Mutations in a minibinder designed against YhbS

The target is the predicted N-acetyltransferase YhbS from Halolactibacillus.

Target sequence: MLTDCFRVTTHTLTPDIYIELRNKVAFKPYAYEDVVIALRHTLFSIVIFDGDKPVAIGRVVGDGRIVFFIKDVVIDPDYQRQSLGKMIMNEIDGYIDMVGCDGAYIALMATPGTEGFYEHLGFIQRPNDGLGAGMVKFLHK

Starting binder sequence: DEKLRQAAAAVRAALKEQSPDTDYMLVASVLKDPNGEPLFIFNAADEDGEISYWVVDSEMNVRAASYEEVQRIVMALQ

Folding the sequences together gives this model.
């Protein structure tokens, strides 16, 4: 590893970095033009760098006060098991703590196998006795 | 850049003095203080993923900080 430390930047996620990192983990590709629109409407984004190489990203969408949805937490496969996911979530927590109201709703859809990571960070896995299932639908055109 | 490398080295020296057998991953952000000088905030994660926070000014003075103190610094400098 050439870098003595990683560097985090906020509000810096570009379409090229978004596409590059998601492709490395085989997430569904979106057209460049759709990514431009999506990032324009993103409340908060993080990129972590090793030198000039982007190695981790994350972003937050929502209304900026009451509802926040965390998306695109992606770590380069060559850098997993180095706590970069926890660093991304720490930055997100910092942002939401600054702008969110008391009782703000913070949600995500965990990829399989990551449920424990998020539960350790204080997320509640659903469904349970008091909370129904999360629901997702994919738009087809 | 060279100042970020110097700041990181200063933080690692403080960590080594405090906990010589622990390895840390460092993640840095760079802010500007009210005078326009660089201010570095480091998150240092140990092997268990526990994060401590460190602040380095443009003169390379290093100090530990709490999460809440870091939040106040970020809010003040935005």
């Amino acid at each position: 590893m050439l870098t003595d430390c990683f560097r985090v930047t906020t509000h810096t996620l570009t379409p090229d970095i978004y596409i590059e990192l998601r492709n490395k983990v085989a997430f569904k590709p979106y057209a460049y033009e759709d990514v431009v629109i999506a990032l324009r409407h993103t409340l908060f984004s993080i990129v972590i760098f090793d030198g000039d190489k982007p190695v981790a990203i994350g972003r937050v969408v929502g209304d900026g006060r009451i509802v926040f949805f965390i998306k695109d937490v992606v770590i380069d496969p060559d850098y997993q098991r180095q706590s970069l996911g926890k660093m991304i979530m720490n930055e997100i927590d910092g942002y939401i703590d600054m702008v969110g109201c008391d009782g703000a709703y913070i949600a995500l859809m965990a990829t399989p196998g990551t449920e424990g990571f998020y539960e350790h960070l204080g997320f509640i896995q659903r469904p349970n006795d008091g909370l129904g299932a999360g629901m997702v639908k994919f738009l087809h055109k | 850049d060279e100042k970020l490398r110097q700041a990181a080295a200063a933080v690692r020296a403080a960590l080594k003095e405090q906990s010589p057998d622990t390895d840390y991953m460092l993640v840095a952000s760079v802010l500007k203080d009210p005078n326009g000088e660089p201010l570095f905030i480091f998150n240092a994660a140990d092997e268990d993923g526990e994060i401590s926070y460190w602040v380095v000014d443009s003169e390379m003075n290093v100090r530990a900080a709490s999460y809440e103190e870091v939040q106040r610094i970020v809010m003040a400098l935005q």

All structures and binding effects described here are computed, and none has been measured.

The first mutant carries Tyr67Lys and Val74Ser, both in the binder's second helix, and their predicted effect on binding is to weaken it. Tyr67 hydrogen-bonds to target Asp97, whereas lysine forms a hydrogen bond with target Asn90 and a salt bridge with Asp93. Val74 rests against target Met98, but the small, polar serine finds no lasting partner. Losing this hydrophobic contact may contribute to the decline. The starting design remains the current lead.

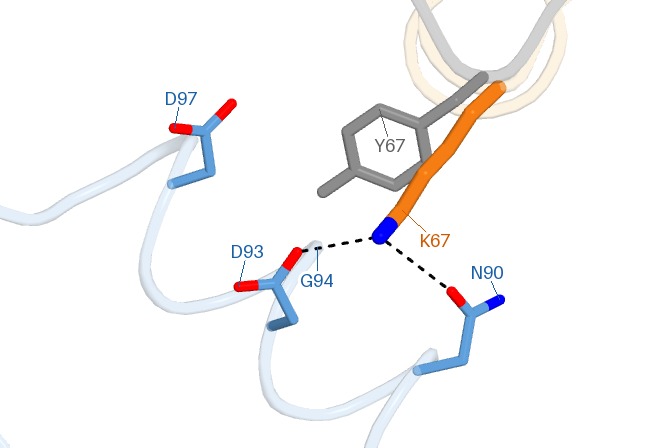
Tyr67Lys near target Asn90, Asp93 and Asp97, with the old side chain in gray, the new one in orange and target residues in blue. The close-ups each come from a single predicted structure, whose polar contacts are dashed; the description keeps to bonds found in a majority of the models.

In this binder, Ser29Arg in the first strand and Tyr53His in the third are predicted to boost binding. Ser29 only grazes target Val8, while the long, positively charged arginine reaches a salt bridge with target Glu91. Histidine gives up the hydrogen bond and most of the contact that Tyr53 makes with target Asn90. The new charge pair is the likelier source of the gain, although neither mutation is tested alone. This mutant becomes the current lead, and both changes are carried forward.

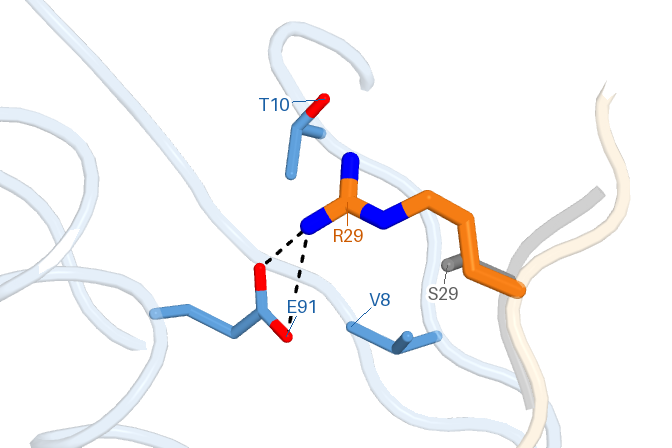
Ser29Arg with target Val8, Thr10 and Glu91.

The mutant with Asp48Asn in a loop and Gln71Tyr in the second helix is expected to bind much less tightly than the current lead. Asp48 has only a glancing contact with target Lys86, and asparagine loses even that. Gln71 lies against target Gly94, whereas the bulkier tyrosine leans on Met98. Removing a negative charge near a lysine could be costly, as could fitting a rigid ring against the target helix.

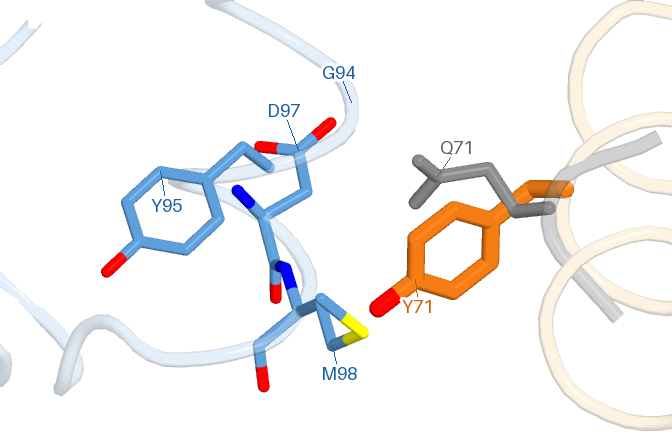
Gln71Tyr with target Gly94, Asp97 and Met98.

For Ala45Val in the second strand together with Tyr67His, the predicted binding verdict is strongly unfavorable. Valine turns the alanine's light touch on target Ser83 and Met87 into firmer contact with Met87. Histidine, however, loses the hydrogen bonds from Tyr67 to target Asp97 and the Gly94 backbone, and binder Gln71 also parts from Gly94. The shorter side chain probably cannot bridge the gap to the target helix.

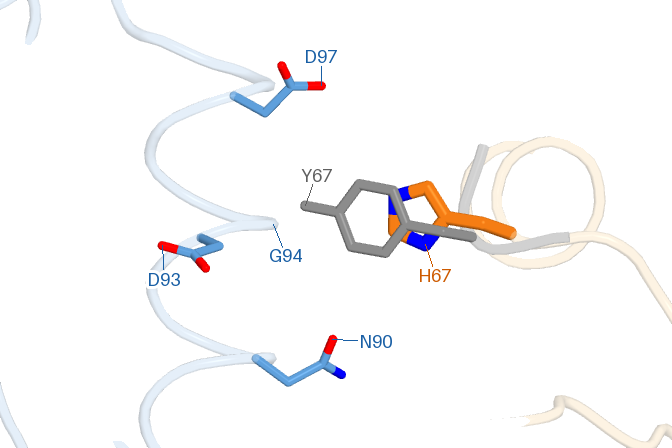
Tyr67His with target Asn90, Asp93, Gly94 and Asp97.

The predicted effect of Ala28Phe, in the first strand, combined with Tyr67Lys is roughly null, so the current lead is kept. Phenylalanine retains the backbone hydrogen bonds from position 28 to target Phe6 and Val8 and adds contact with Cys5, Phe6 and Arg7. Lysine again trades the tyrosine's hydrogen bonds for a salt bridge with target Asp93. Gains and losses may cancel, or lysine, unlike histidine, may be an adequate substitute because it still finds a partner.

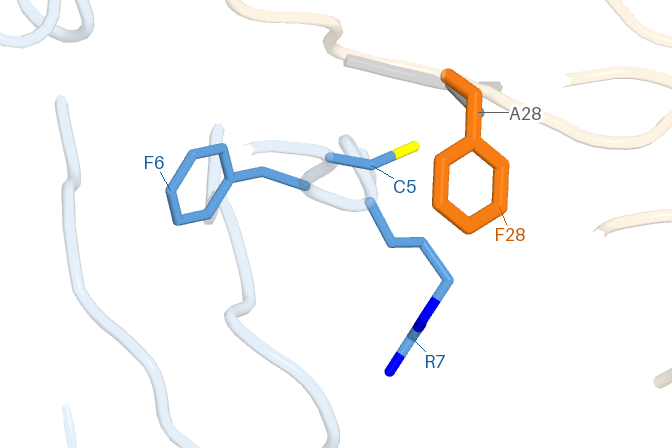
Ala28Phe with target Cys5, Phe6 and Arg7.

What Arg12Glu in the first helix and Gly49Tyr in the third strand do to modelled binding is weaken it sharply. Arg12 hydrogen-bonds to the backbone of target Asp4, while glutamate shifts to Leu2 and Thr3, hydrogen-bonding to the latter. Tyrosine keeps the hydrogen bond from the Gly49 backbone to target Lys86 and adds contact with Ser83. These new contacts do not explain the loss, which may instead reflect a negative charge near Asp4 or strain from replacing a flexible glycine.

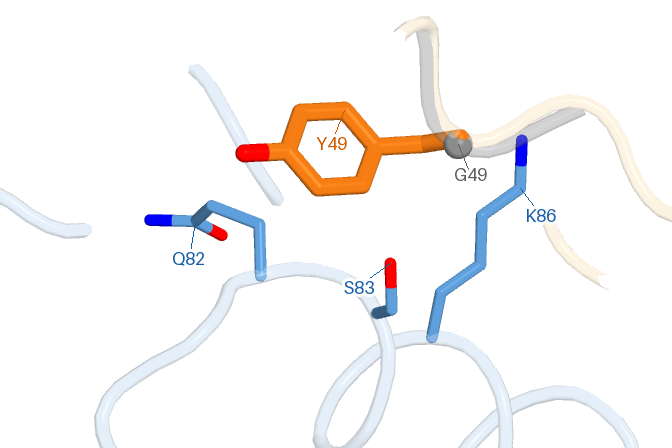
Gly49Tyr with target Gln82, Ser83 and Lys86.

Met25Thr and Ala28Arg, both in the binder's first strand, leave predicted binding about the same and are not adopted. Met25 sits among target Phe6, Ser83, Leu84 and Met87. The shorter threonine keeps only Phe6 from this group, but contacts target Gln82 and hydrogen-bonds to its backbone. Arg28 preserves the backbone pairing and lies along target Cys5 and Arg7, despite sharing the latter's charge. A salt bridge also appears between binder Glu50 and target Lys86, so several additions may offset the lost hydrophobic contact.

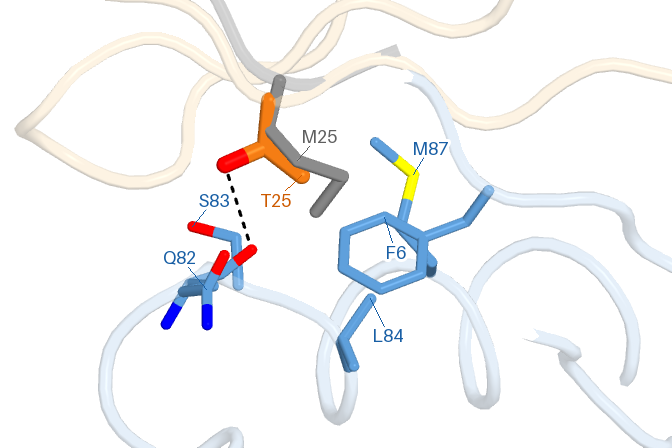
Met25Thr with target Phe6, Gln82, Ser83, Leu84 and Met87.

The complex of the target with the Met25Arg and Val27Thr mutant is computed to be far less stable than that of the current lead. Arginine abandons the methionine's largely hydrophobic site and hydrogen-bonds to target Gln82. Threonine, similar in shape to valine, still meets target Phe6, Val8 and Met87, but brings a hydroxyl into these nonpolar surroundings. Binder Ile51 also loses contact with Met87. Together, the mutations probably make the center of the interface too polar.

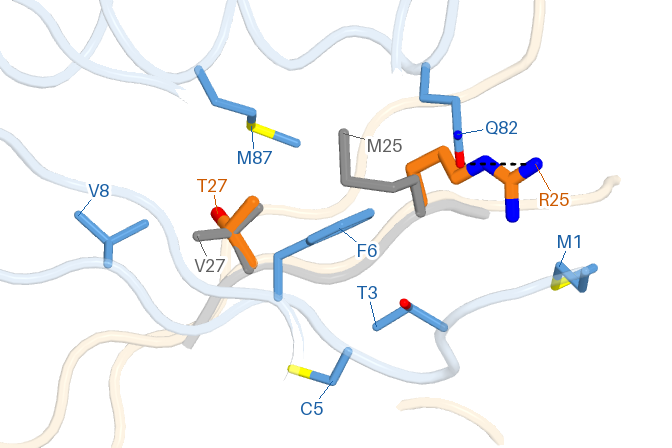
Met25Arg and Val27Thr with target Phe6, Val8, Gln82 and Met87.

For Arg29Tyr with Ala45Gly, the predicted verdict is about neutral, and the current lead stays. Tyrosine replaces the salt bridge to target Glu91 with a hydrogen bond and lays its ring against Val8, Thr10 and Glu91. Binder Asn43 gains a hydrogen bond to Glu91 as well. Glycine, like Ala45, only skims target Met87. The result suggests that position 29 can do without a charge if it offers both a broad surface and a hydrogen bond donor.

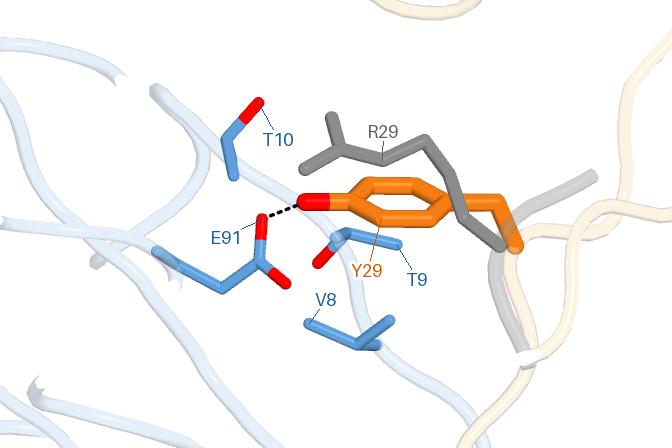
Arg29Tyr with target Val8, Thr10 and Glu91.

The computed effect on binding of Phe42Leu, in the second strand, together with Gln71Arg is favorable. Leucine retains little of the phenylalanine's contact with target Cys5. Arginine moves from the glutamine's place beside target Gly94 to lie against Asp97 and form a salt bridge with it, while binder Arg29 gains a hydrogen bond to target Thr10. A second acidic residue of the target helix now has a positive partner, which plausibly explains the gain, though the leucine may contribute. This mutant becomes the current lead, and both mutations are carried forward.

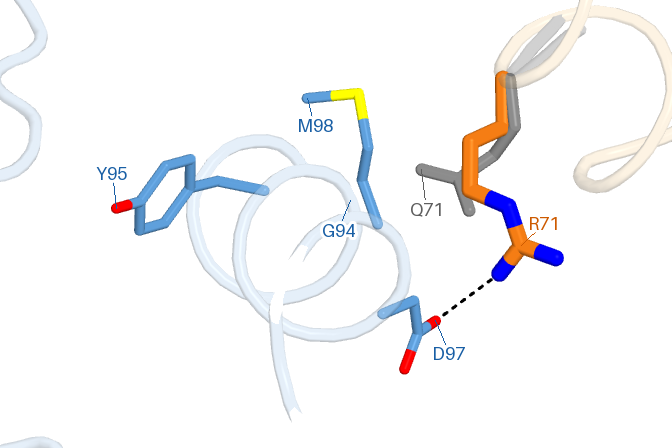
Gln71Arg with target Gly94, Asp97 and Met98.

What Leu4Ile in the first helix and Leu26Phe in the first strand are expected to do to binding is weaken it. Isoleucine contacts target Arg7 more fully than leucine does. Phe26 keeps the contact with target Cys5 and the backbone hydrogen bond to Phe6, and adds another to Asp4. Binder Arg12, however, loses its hydrogen bond to the Asp4 backbone. The contacts offer no clear reason for the net loss.

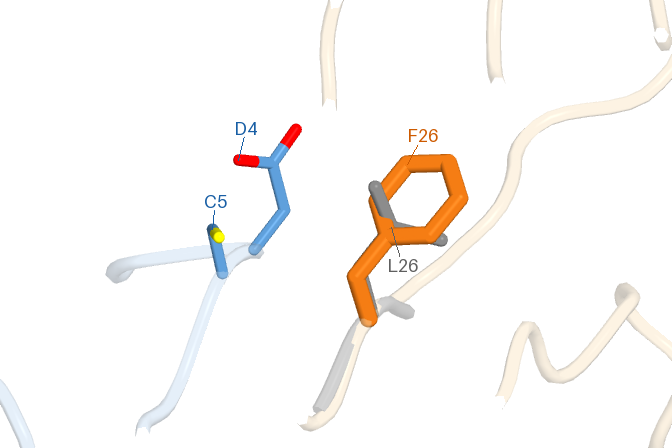
Leu26Phe with target Asp4 and Cys5.

In this binder, Glu50Phe in the third strand and Met75Asp in the second helix reduce predicted binding. Glu50 brushes target Lys86 and His120, and phenylalanine brushes only Lys86. Aspartate still touches target Met98, as Met75 does, but a carboxylate is a poor partner for a nonpolar side chain. This mismatch may be responsible, along with the loss of a negative charge near Lys86.

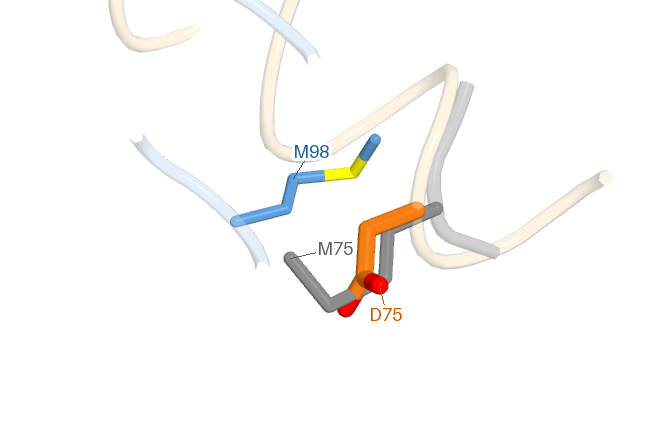
Met75Asp with target Met98.

The mutant carrying Arg12Asn and Ala28Lys is predicted to bind far less tightly than the current lead. In the lead, Arg12 holds target Asp4 by a salt bridge and a hydrogen bond to its backbone, and Ala28 pairs with the target strand. The mutant cannot be placed reliably on the target, so its contacts are unknown. Because position 28 accommodates arginine in an earlier mutant, suspicion falls more on the short, uncharged Asn12.

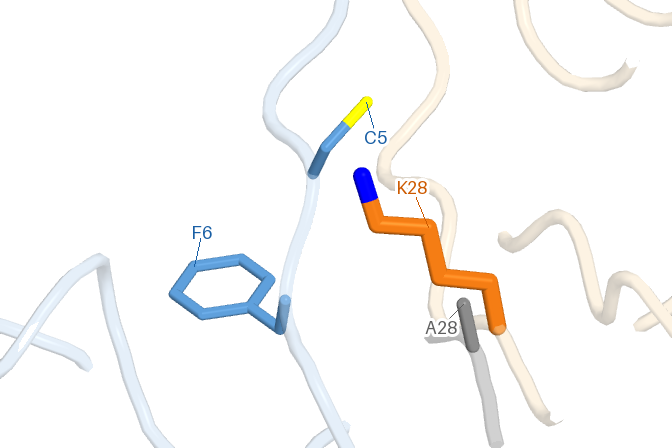
Ala28Lys with target Cys5 and Phe6.

Looking at Arg29Phe with Arg71Lys, the modelled binding verdict is unfavorable. Phenylalanine covers target Val8, Thr10 and Glu91, as tyrosine does, but cannot replace the arginine's hydrogen bond to Thr10 or its salt bridge with Glu91. Lys71 keeps the salt bridge with target Asp97 while settling against Gly94, and binder Tyr67 loses its hydrogen bond to Asp97. The comparison with tyrosine hints that a polar tip matters at position 29, although the accompanying mutations differ.

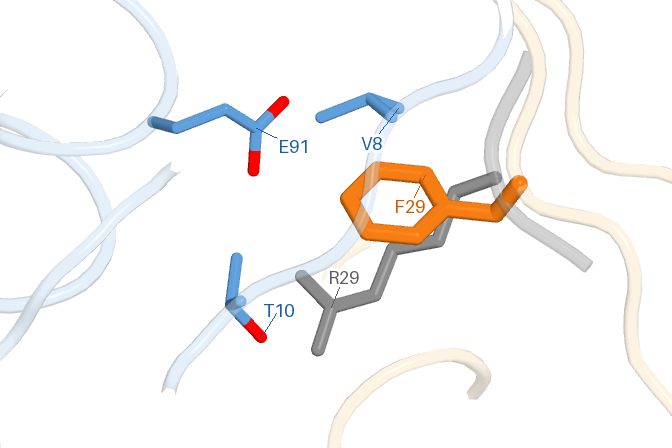
Arg29Phe with target Val8, Thr10 and Glu91.

The predicted effect of Ala28Ser with Arg29Ala is strongly unfavorable. Serine maintains the strand pairing and adds a hydrogen bond to the backbone of target Phe6. Ala29 is too short to reach target Thr10 or Glu91 and keeps only a faint contact with Val8. Stripping away nearly everything that the arginine provides is the more likely cause of the large drop.

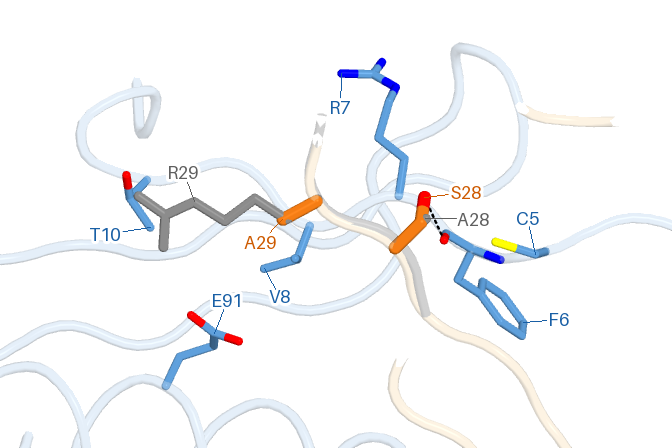
Ala28Ser and Arg29Ala with target Phe6, Val8, Thr10 and Glu91.

What Met25Leu and Arg29Ile do to computed binding is weaken it. Leucine contacts the same target residues as methionine, namely Phe6, Ser83, Leu84 and Met87. Isoleucine stays against target Val8 but loses the arginine's polar links to Thr10 and Glu91. The contacts therefore point to position 29, although a cost from the branched leucine cannot be excluded.

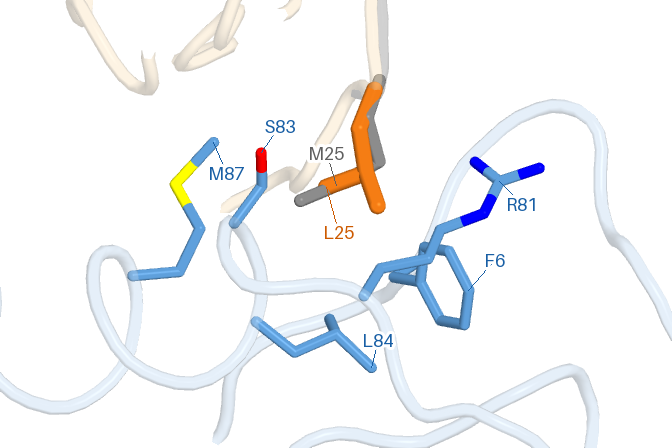
Met25Leu with target Phe6, Ser83, Leu84 and Met87.

In this binder, Met25Lys and Met75Ile are predicted to reduce binding greatly. Like arginine before it, Lys25 leaves the site formed by target Phe6, Ser83, Leu84 and Met87 and turns toward Gln82. Isoleucine preserves the hydrophobic contact of Met75 with target Met98. The likely problem is that burying a charge is costly, so the lysine stays out and leaves the site unfilled.

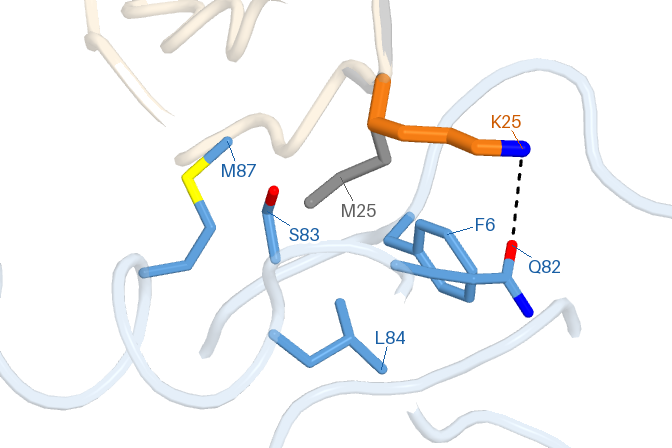
Met25Lys with target Phe6, Gln82, Leu84 and Met87.

The mutant with Leu42Arg and His53Tyr is expected to bind much less tightly than the current lead. Leu42 and His53 make only marginal contact with target Cys5 and Asn90, respectively, and the mutant yields no trustworthy model of the complex. Tyr53 is compatible with a modelled interface in the starting design, so Arg42 is the stronger suspect, perhaps because its charge disturbs the binder's own hydrophobic packing.

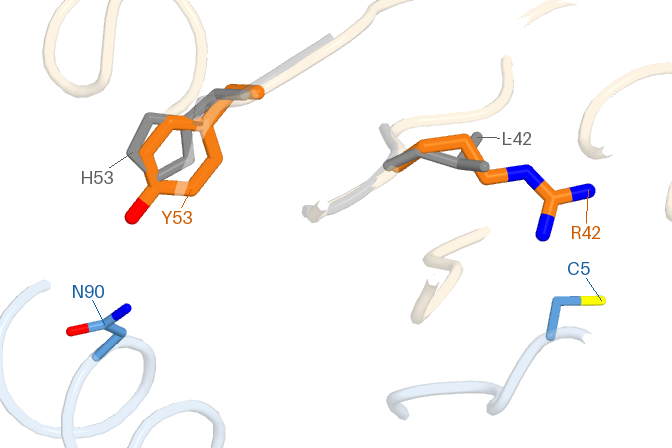
Leu42Arg and His53Tyr with target Cys5 and Asn90.

For Arg29Glu with Met75Arg, the predicted verdict is unfavorable. Glutamate keeps the contact with target Val8, but loses the hydrogen bond to Thr10 and puts a negative charge next to Glu91, replacing attraction with repulsion. Arg75 still lies against target Met98, though it is more polar than the methionine it replaces. The charge reversal offers the simplest explanation.

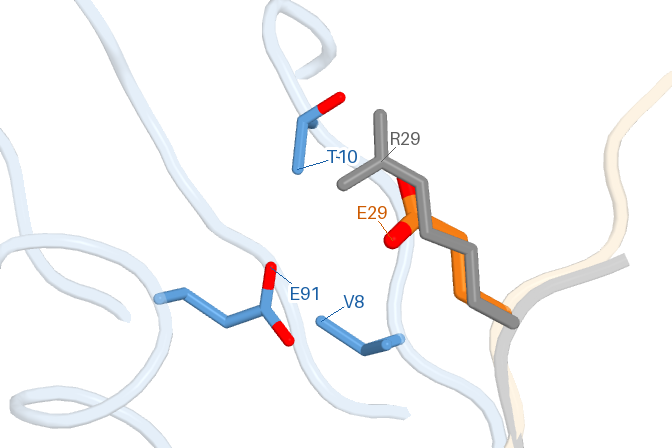
Arg29Glu with target Val8, Thr10 and Glu91.

The best design overall carries Ser29Arg, Phe42Leu, Tyr53His and Gln71Arg. It is predicted to bind better than the starting design, and its interface is modelled with confidence.

Final binder sequence: DEKLRQAAAAVRAALKEQSPDTDYMLVARVLKDPNGEPLFILNAADEDGEISHWVVDSEMNVRAASYEEVRRIVMALQ

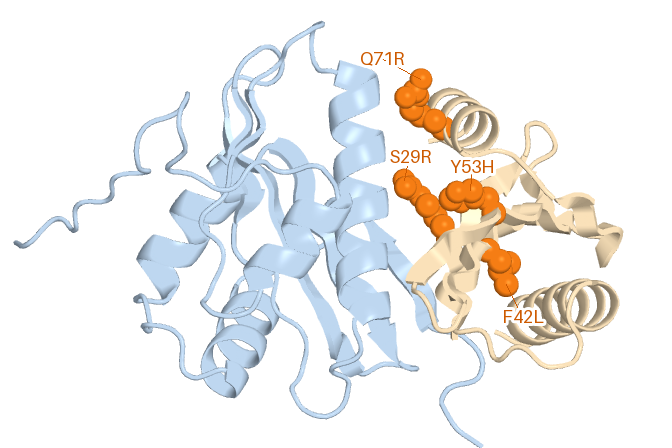
The final complex, with the target in pale blue, the binder in pale orange and the side chains that differ from the start as orange spheres.

The predictions favor a binder whose first strand pairs with the target's, through backbone hydrogen bonds from positions 26 and 28 to target Phe6 and Val8. Position 28 appears to accept large side chains without disturbing this pairing. Beside it, nonpolar Met25, Val27 and Ile51 cover the patch around target Phe6, Val8, Leu84 and Met87, while Met75 meets target Met98. Threonine at position 25 is tolerated in one pairing, but both mutants with a positive charge there fare much worse.

Around this hydrophobic center, the predictions favor long, positive side chains facing the target's acids: Arg12 for Asp4, Arg29 for Glu91 and Arg71 for Asp97. Tyrosine is a plausible alternative at position 29, and at position 67 it supplies the reach to hydrogen-bond with the target helix. Changes to avoid include short or acidic residues at position 12, small, purely nonpolar or acidic residues at 29, histidine at 67, tyrosine at 71 and charges at 25, 42 or 75. Because every mutant carries two mutations, these preferences for single positions remain inferences.